# Fitting a helical minibinder to fatty acid binding protein 6

The surface this binder covers on fatty acid binding protein 6, from Percomorphaceae fish, spans a helical region, several strands and the loops between them. Much of it is hydrophobic, with charged side chains scattered among the oily ones.

Target sequence: MKFAGKYELESQSNYEEFLEAIDLVNAKTEHKVVTEVVQDGNDFTWTQSIPNWSWTNKFTVGQECELLTMKNIKFKALVTLENGKLSIPFPQYLFTAEIIDDKLVMTCVTPGEKGVTFRRVNKRI

The binder has 69 residues and three helices, the third of which makes most of the starting contacts.

Starting binder sequence: QEEELYRNATPEEREWYDVNYREVQEILERRRRELGDSPAGRRQFRALAFFFSEILLEQFILTIAAQNQ

All structures and binding effects here are predictions from scoring modelled interfaces, and none is measured. Each candidate makes swaps in the incumbent, the best binder so far, and is compared with it.

## What does p.Phe52Leu/p.Ser53Ala do?

Prediction: Expected affinity is about the same, and the starting design remains the incumbent.

Both positions lie in the binder's third helix. Leucine rests against target Phe18 as phenylalanine did, suggesting that this contact can do without an aromatic ring. Alanine gives up serine's contact with target Lys71, at no evident net cost.

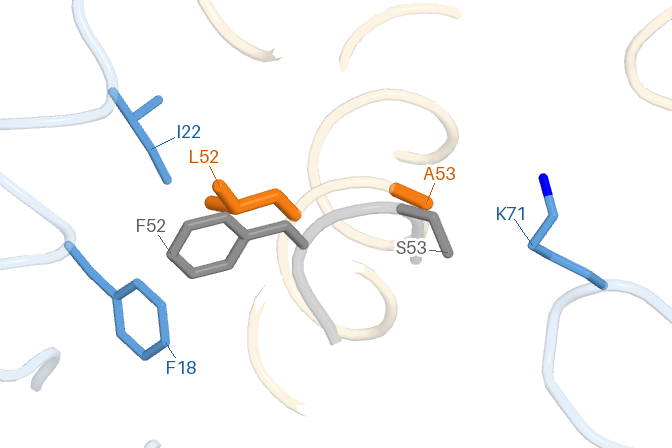
The p.Phe52Leu/p.Ser53Ala swaps, with old side chains in gray, new ones in orange and target Phe18, Ile22 and Lys71 in blue. Each close-up shows one of several predicted models, with close polar atoms joined by dashes; the discussion ignores those that don't recur across predictions.

## How does p.Glu2Gln/p.Glu54Tyr fare?

Prediction: This candidate is predicted to bind worse.

In the incumbent, first-helix Glu2 forms a salt bridge with target Lys71, while third-helix Glu54 lies against target Met70 and Lys71. The candidate cannot be placed reliably, but removing two negative charges beside a lysine is a plausible cause.

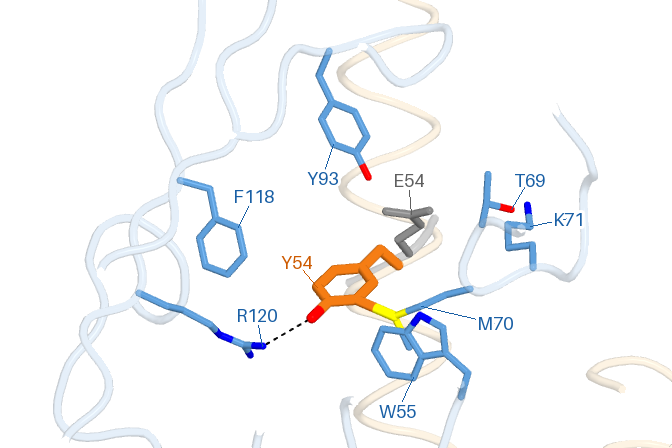
The p.Glu54Tyr swap among target residues including Met70, Lys71 and Tyr93.

## Does p.Ser53Tyr/p.Thr63Asp help or hurt?

Prediction: The pair is expected to hurt.

On the binder's third helix, Ser53 sits against target Lys71 and Thr63 grazes target Lys28. Tyrosine adds bulk, and aspartate is generally a poor helix former. Either could matter, though the new arrangement is too uncertain to tell.

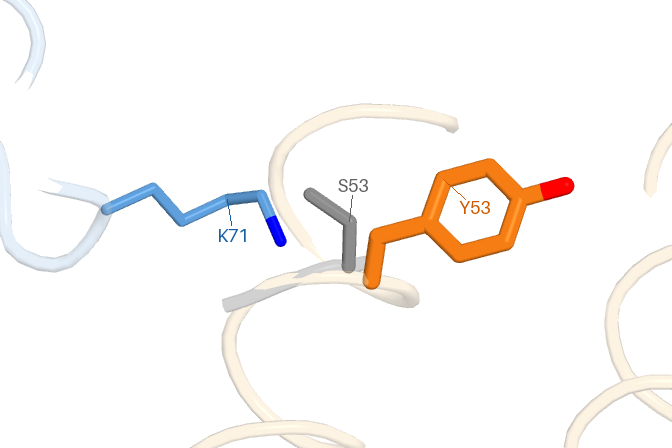
The p.Ser53Tyr swap overlaid on the incumbent's pose, beside target Lys71.

## What comes of p.Phe50Met/p.Gln59Glu?

Prediction: Predicted affinity is lower.

Both swaps alter the third helix. Binder Phe50 contacts target Thr69, Gln92 and Tyr93, while binder Gln59 meets target Leu24 and Ala27 and hydrogen-bonds to the Lys28 backbone. Glutamate puts a charge where a neutral amide was, which may be costly, but there is no dependable structure and neither swap is isolated.

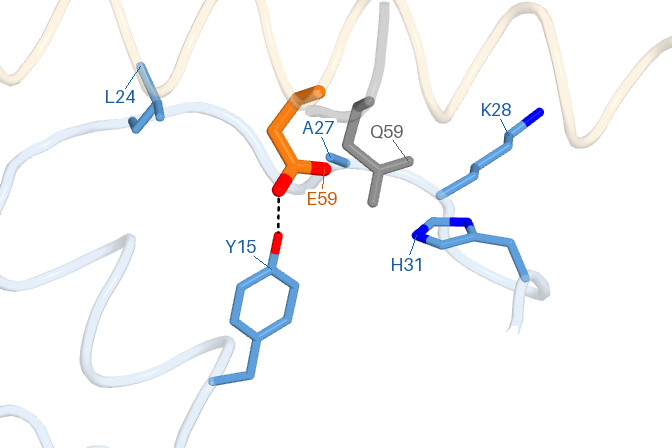
The p.Gln59Glu swap near target Leu24, Ala27 and Lys28.

## Where does p.Phe51Gly/p.Leu62Tyr rank?

Prediction: It is inferior by the score.

The binder's third helix sets Phe51 against target Tyr93, Cys108 and Phe118, and Leu62 against target Lys28, His31, Ile50 and Pro51. Glycine removes a ring and tends to loosen helices, while tyrosine may crowd its neighbours. Both explanations are inferences, as no clear binding mode emerges.

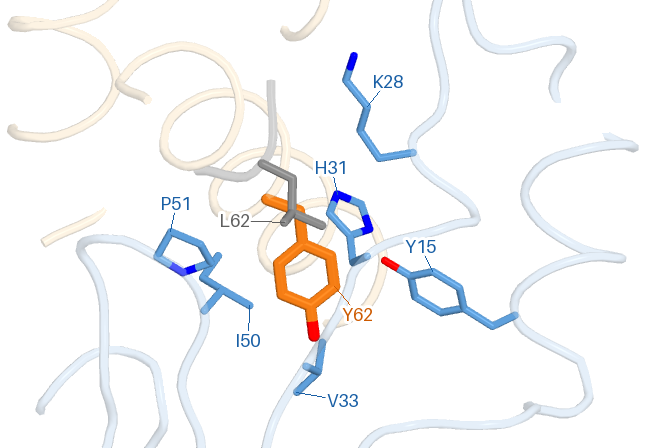
The p.Leu62Tyr swap with target Lys28, His31, Ile50 and Pro51.

## How does p.Gln44Glu/p.Phe50Leu compare?

Prediction: Worse binding is expected.

In the incumbent's third helix, Gln44 only brushes target Pro111 and Lys114, whereas Phe50 leans on target Thr69, Gln92 and Tyr93. Branched leucine may fit that patch poorly, but the candidate's placement is unresolved and the added charge could also contribute.

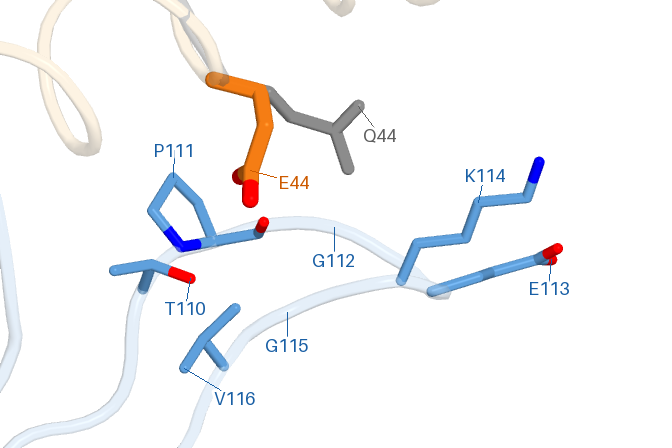
The p.Gln44Glu swap on the incumbent's pose, beside target Thr110 through Val116.

## What is the effect of p.Glu23Met/p.Phe51His?

Prediction: Computed affinity falls, so the starting design stays.

Binder Glu23, in the second helix, hardly reaches target Ile22. Third-helix Phe51 is more involved, and polar histidine may be a poor partner for target Tyr93, Cys108 and Phe118. No trustworthy model of the new complex is available to check this.

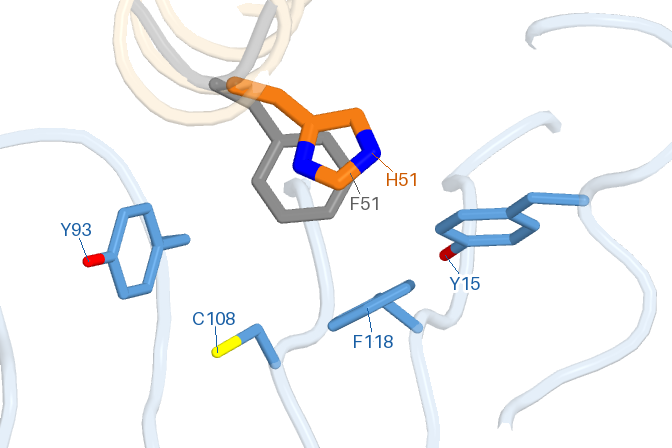
The p.Phe51His swap on the incumbent's pose, with target Tyr93, Cys108 and Phe118.

## Does p.Glu23His/p.Thr63Phe help or hurt?

Prediction: The pair is expected to help, and both swaps enter the new incumbent.

Second-helix position 23 trades a faint contact with target Ile22 for one with Ala21. Third-helix position 63 likewise shifts from target Lys28 to Asn26. Elsewhere, binder Gln59 loses its backbone hydrogen bond to target Lys28, and binder Leu62 leaves target Lys28 and Pro51. These contacts hint at a rearranged interface but do not explain the gain.

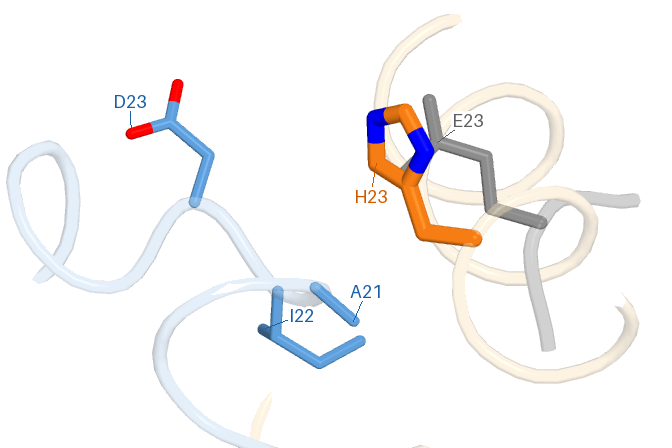
The p.Glu23His swap beside target Ala21, Ile22 and Asp23.

## What does p.Ser53Ala/p.Gln59Arg do?

Prediction: It lowers predicted affinity.

In this incumbent's third helix, Ser53 hydrogen-bonds to target Lys71, which alanine's side chain cannot do. Arginine keeps glutamine's contact with target Ile22 but brings charge to an oily neighbour. Binder Glu54 also loses its hydrogen bond to the target Met70 backbone and its packing against Lys71. New contacts with target Val25 and His31 apparently do not compensate.

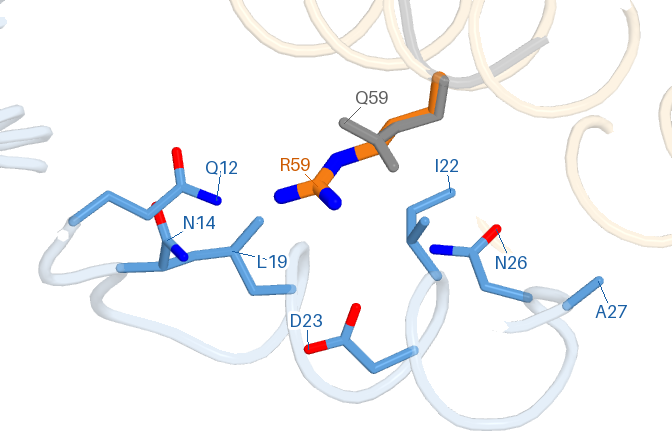
The p.Gln59Arg swap near target Leu19, Ile22 and Asn26.

## How does p.Phe50Met/p.Gln59Ser fare?

Prediction: This candidate is predicted to bind far better and becomes the incumbent.

Of phenylalanine's target partners, Thr69, Ile73, Gln92 and Tyr93, methionine keeps only Gln92. Serine retains the contact with target Ile22. Along the same third helix, binder Glu54 switches its hydrogen bond from target Tyr93 to Gln92, and binder Leu57 leaves target Met70.

The contacts alone do not account for so large a gain. Perhaps a flexible side chain and a small, neutral one let the helix settle more comfortably. Met50 also appears in an inferior candidate, with Glu59 on the starting design, so context seems to matter.

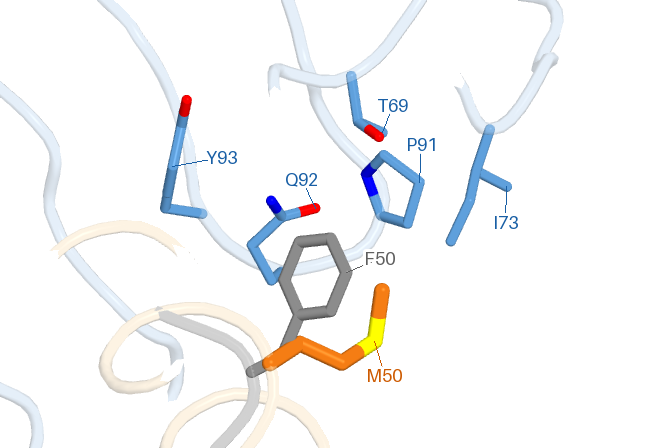
The p.Phe50Met swap with target Thr69, Ile73, Gln92 and Tyr93.

## Where does p.Arg31Val/p.Ala65Met rank?

Prediction: By the score, it is far inferior.

Second-helix Arg31 forms a salt bridge with target Glu16 and a hydrogen bond to the target Lys114 backbone. Valine loses both and merely skims target Tyr15. In the third helix, methionine adds target Ile50 to alanine's contact with Pro51.

Binder Arg30 gains a salt bridge to target Glu17, among other new contacts, while binder Phe52 leaves target Val116. The lost polar links probably outweigh the additions.

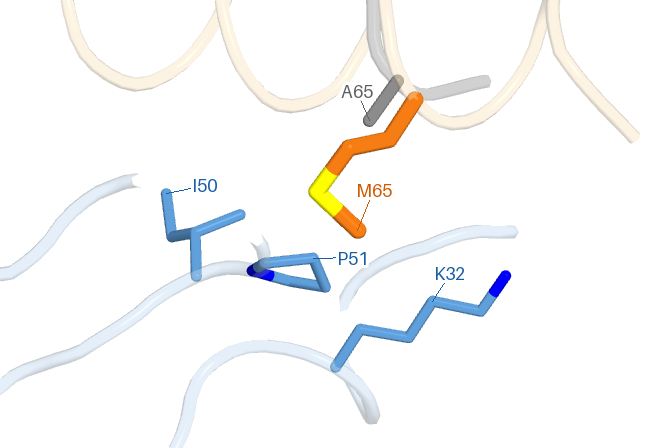
The p.Ala65Met swap beside target Lys32, Ile50 and Pro51.

## What comes of p.Phe51Gly/p.Glu58Arg?

Prediction: Modelled affinity is much lower.

The incumbent's third helix nests Phe51 among target Tyr93, Cys108, Thr110, Val116 and Phe118. Its Glu58 touches target Met70 and forms a salt bridge with Arg120. The candidate finds no convincing fit, plausibly because glycine empties the hydrophobic patch while arginine faces another positive charge.

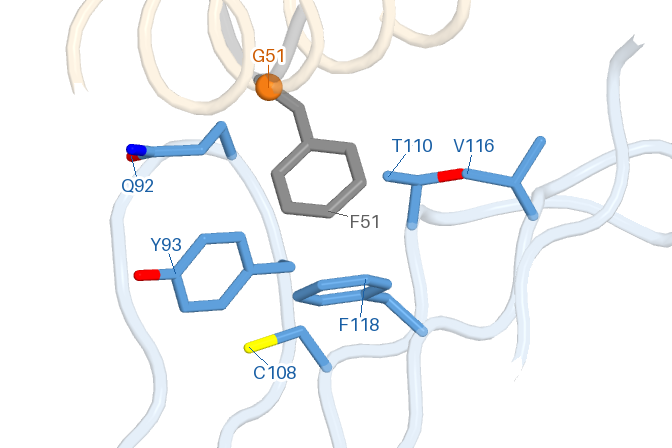
The p.Phe51Gly swap on the incumbent's pose, among target Tyr93, Cys108, Val116 and Phe118.

## What is the effect of p.Arg43Glu/p.Gln44Glu?

Prediction: Predicted binding is essentially unchanged, and neither swap is kept.

Both sit in the binder's third helix. Position 43 has no lasting target contact with either side chain, and position 44 keeps target Gly112 while losing Pro111. This edge of the interface appears to tolerate a sizeable change in charge.

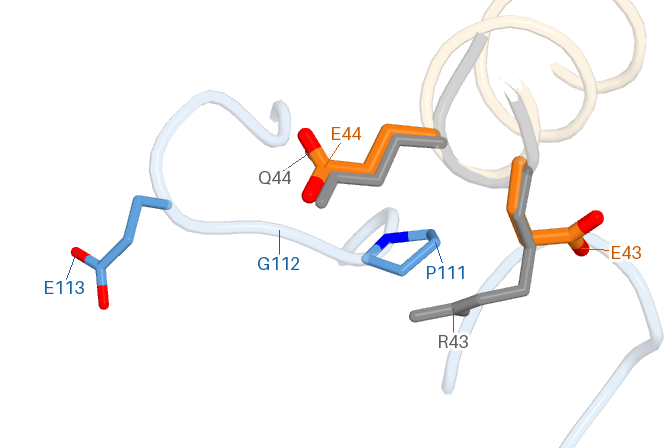
The p.Arg43Glu/p.Gln44Glu swaps with target Pro111, Gly112 and Glu113.

## How does p.Phe51Gly/p.Glu54Ala compare?

Prediction: The pair is expected to hurt badly.

Glycine again strips the third helix of the ring facing target Tyr93 and Phe118. Alanine removes a glutamate that lies against target Met70 and Lys71 and hydrogen-bonds to Gln92. The resulting complex is uncertain, and both losses may contribute.

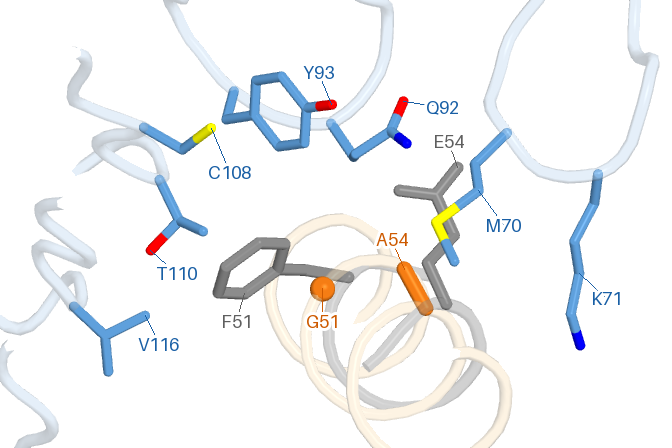
The p.Phe51Gly/p.Glu54Ala swaps on the incumbent's pose, with target Met70, Lys71, Gln92 and Tyr93.

## What does p.Gln1Val/p.Glu58His do?

Prediction: The candidate is predicted to bind worse.

At the binder's N terminus, valine drops glutamine's glancing contacts with target Trp53, Met70 and Asn72. Third-helix His58 keeps target Met70 and adds Val33 and Trp53, but forfeits the salt bridge to Arg120. Binder Arg31 also loses its bridge to target Glu16. Extra packing seems a poor trade for these charge pairs.

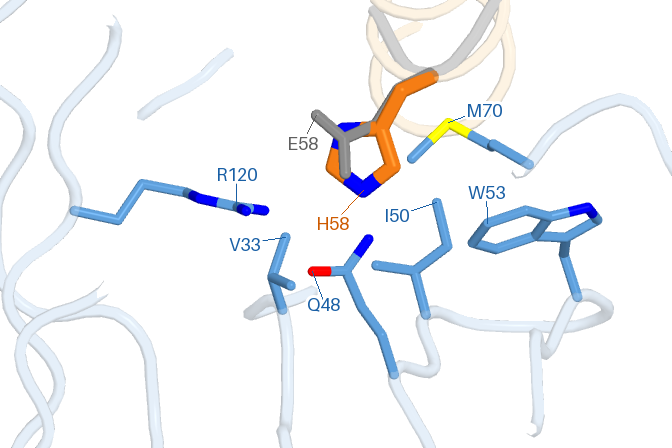
The p.Glu58His swap among target Val33, Trp53, Met70 and Arg120.

## Does p.Arg30Ile/p.Glu34Lys help or hurt?

Prediction: Expected affinity drops sharply.

In the binder's second helix, Arg30 forms a salt bridge with target Glu16, and Glu34 just reaches target Lys114. Isoleucine cannot keep the bridge, and lysine may repel the target's lysine. With no reliable placement, this reading rests on the incumbent's contacts.

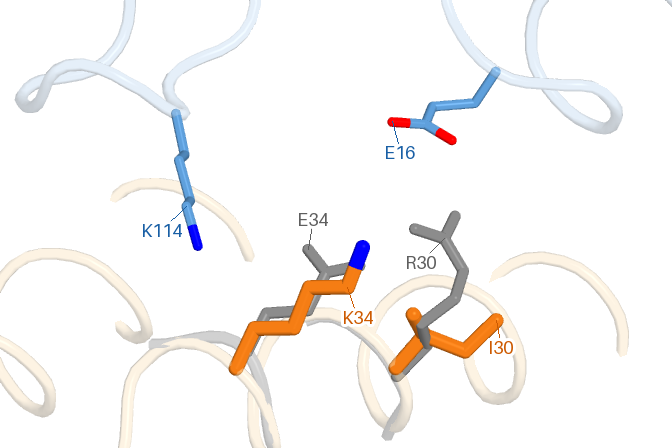
The p.Arg30Ile/p.Glu34Lys swaps on the incumbent's pose, beside target Glu16 and Lys114.

## Where does p.His23Ile/p.Arg30Gly rank?

Prediction: It scores far below the incumbent.

Binder His23 rests on target Phe18, a contact that branched isoleucine may not reproduce. Glycine removes the bridge from binder Arg30 to target Glu16 and could destabilize the second helix. The new contacts cannot be established, so neither swap can be singled out.

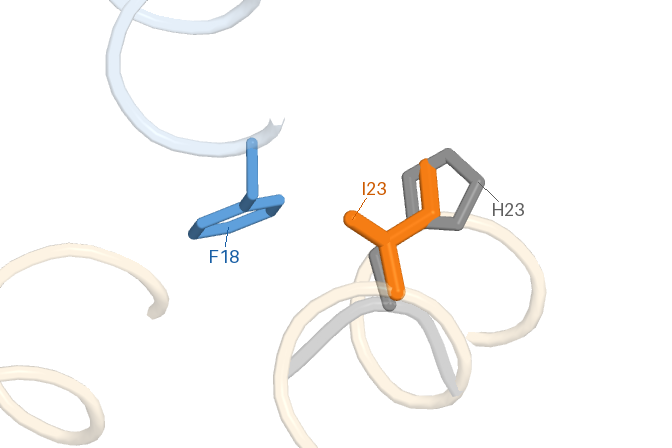
The p.His23Ile swap on the incumbent's pose, next to target Phe18.

## How does p.Glu2Leu/p.Gln44Glu fare?

Prediction: Far worse binding is predicted.

Leucine cannot form first-helix Glu2's salt bridge with target Lys71. Third-helix Gln44 lies against target Pro111 and Gly112, but glutamate is tolerated there alongside p.Arg43Glu. The lost bridge is therefore the likelier cause, although this candidate has no well-defined bound structure.

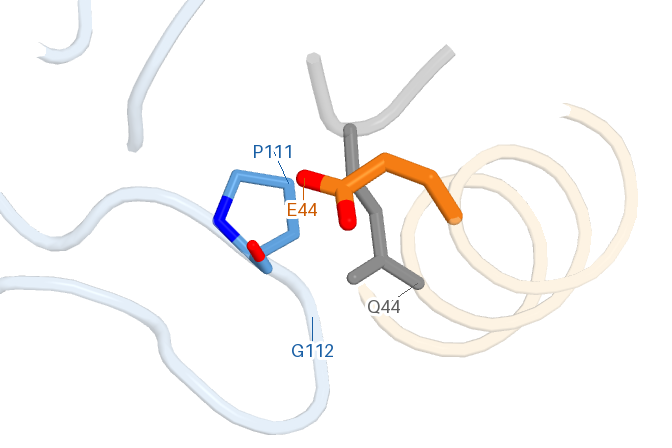
The p.Gln44Glu swap beside target Pro111 and Gly112.

## What this target wants from a binder

The best design carries p.Glu23His/p.Phe50Met/p.Gln59Ser/p.Thr63Phe. Its interface is confidently modelled, and its predicted affinity is far higher than the starting design's.

Final binder sequence: QEEELYRNATPEEREWYDVNYRHVQEILERRRRELGDSPAGRRQFRALAMFFSEILLESFILFIAAQNQ

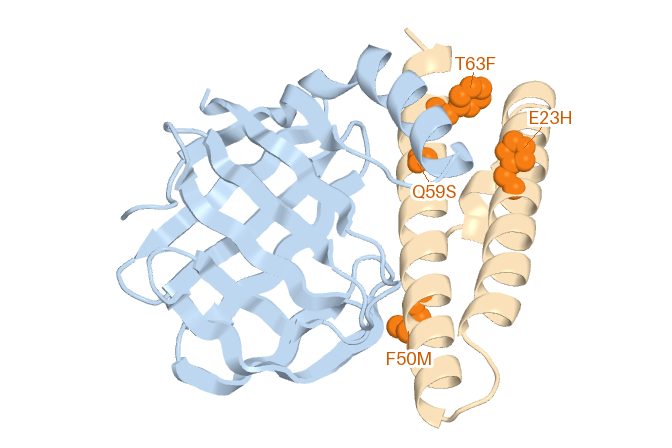
The final complex, with the target in pale blue, the binder in pale orange and side chains that differ from the start as orange spheres.

The predictions favor a hydrophobic face on the third helix. Binder Phe51 occupies the patch around target Tyr93, Cys108 and Phe118. Further along, binder Ile55 meets target Leu19 and Phe118, and binder Ile61 and Leu62 cover target Ile50.

Around that face, they favor complementary charges: binder Glu2 and Glu54 near target Lys71, binder Glu58 opposite target Arg120, and binder Arg30 and Arg31 opposite target Glu16. They also prefer the binder pairings of His23 with Phe63 and of flexible Met50 with small, neutral Ser59, though the credit within each pair is unresolved.

Binder positions 43 and 44 appear tolerant of charge changes, and position 52 of leucine. Because every candidate combines swaps, the cautions are inferences: the predictions favor keeping the salt bridges, avoiding glycine or histidine at binder position 51, and leaving position 59 uncharged.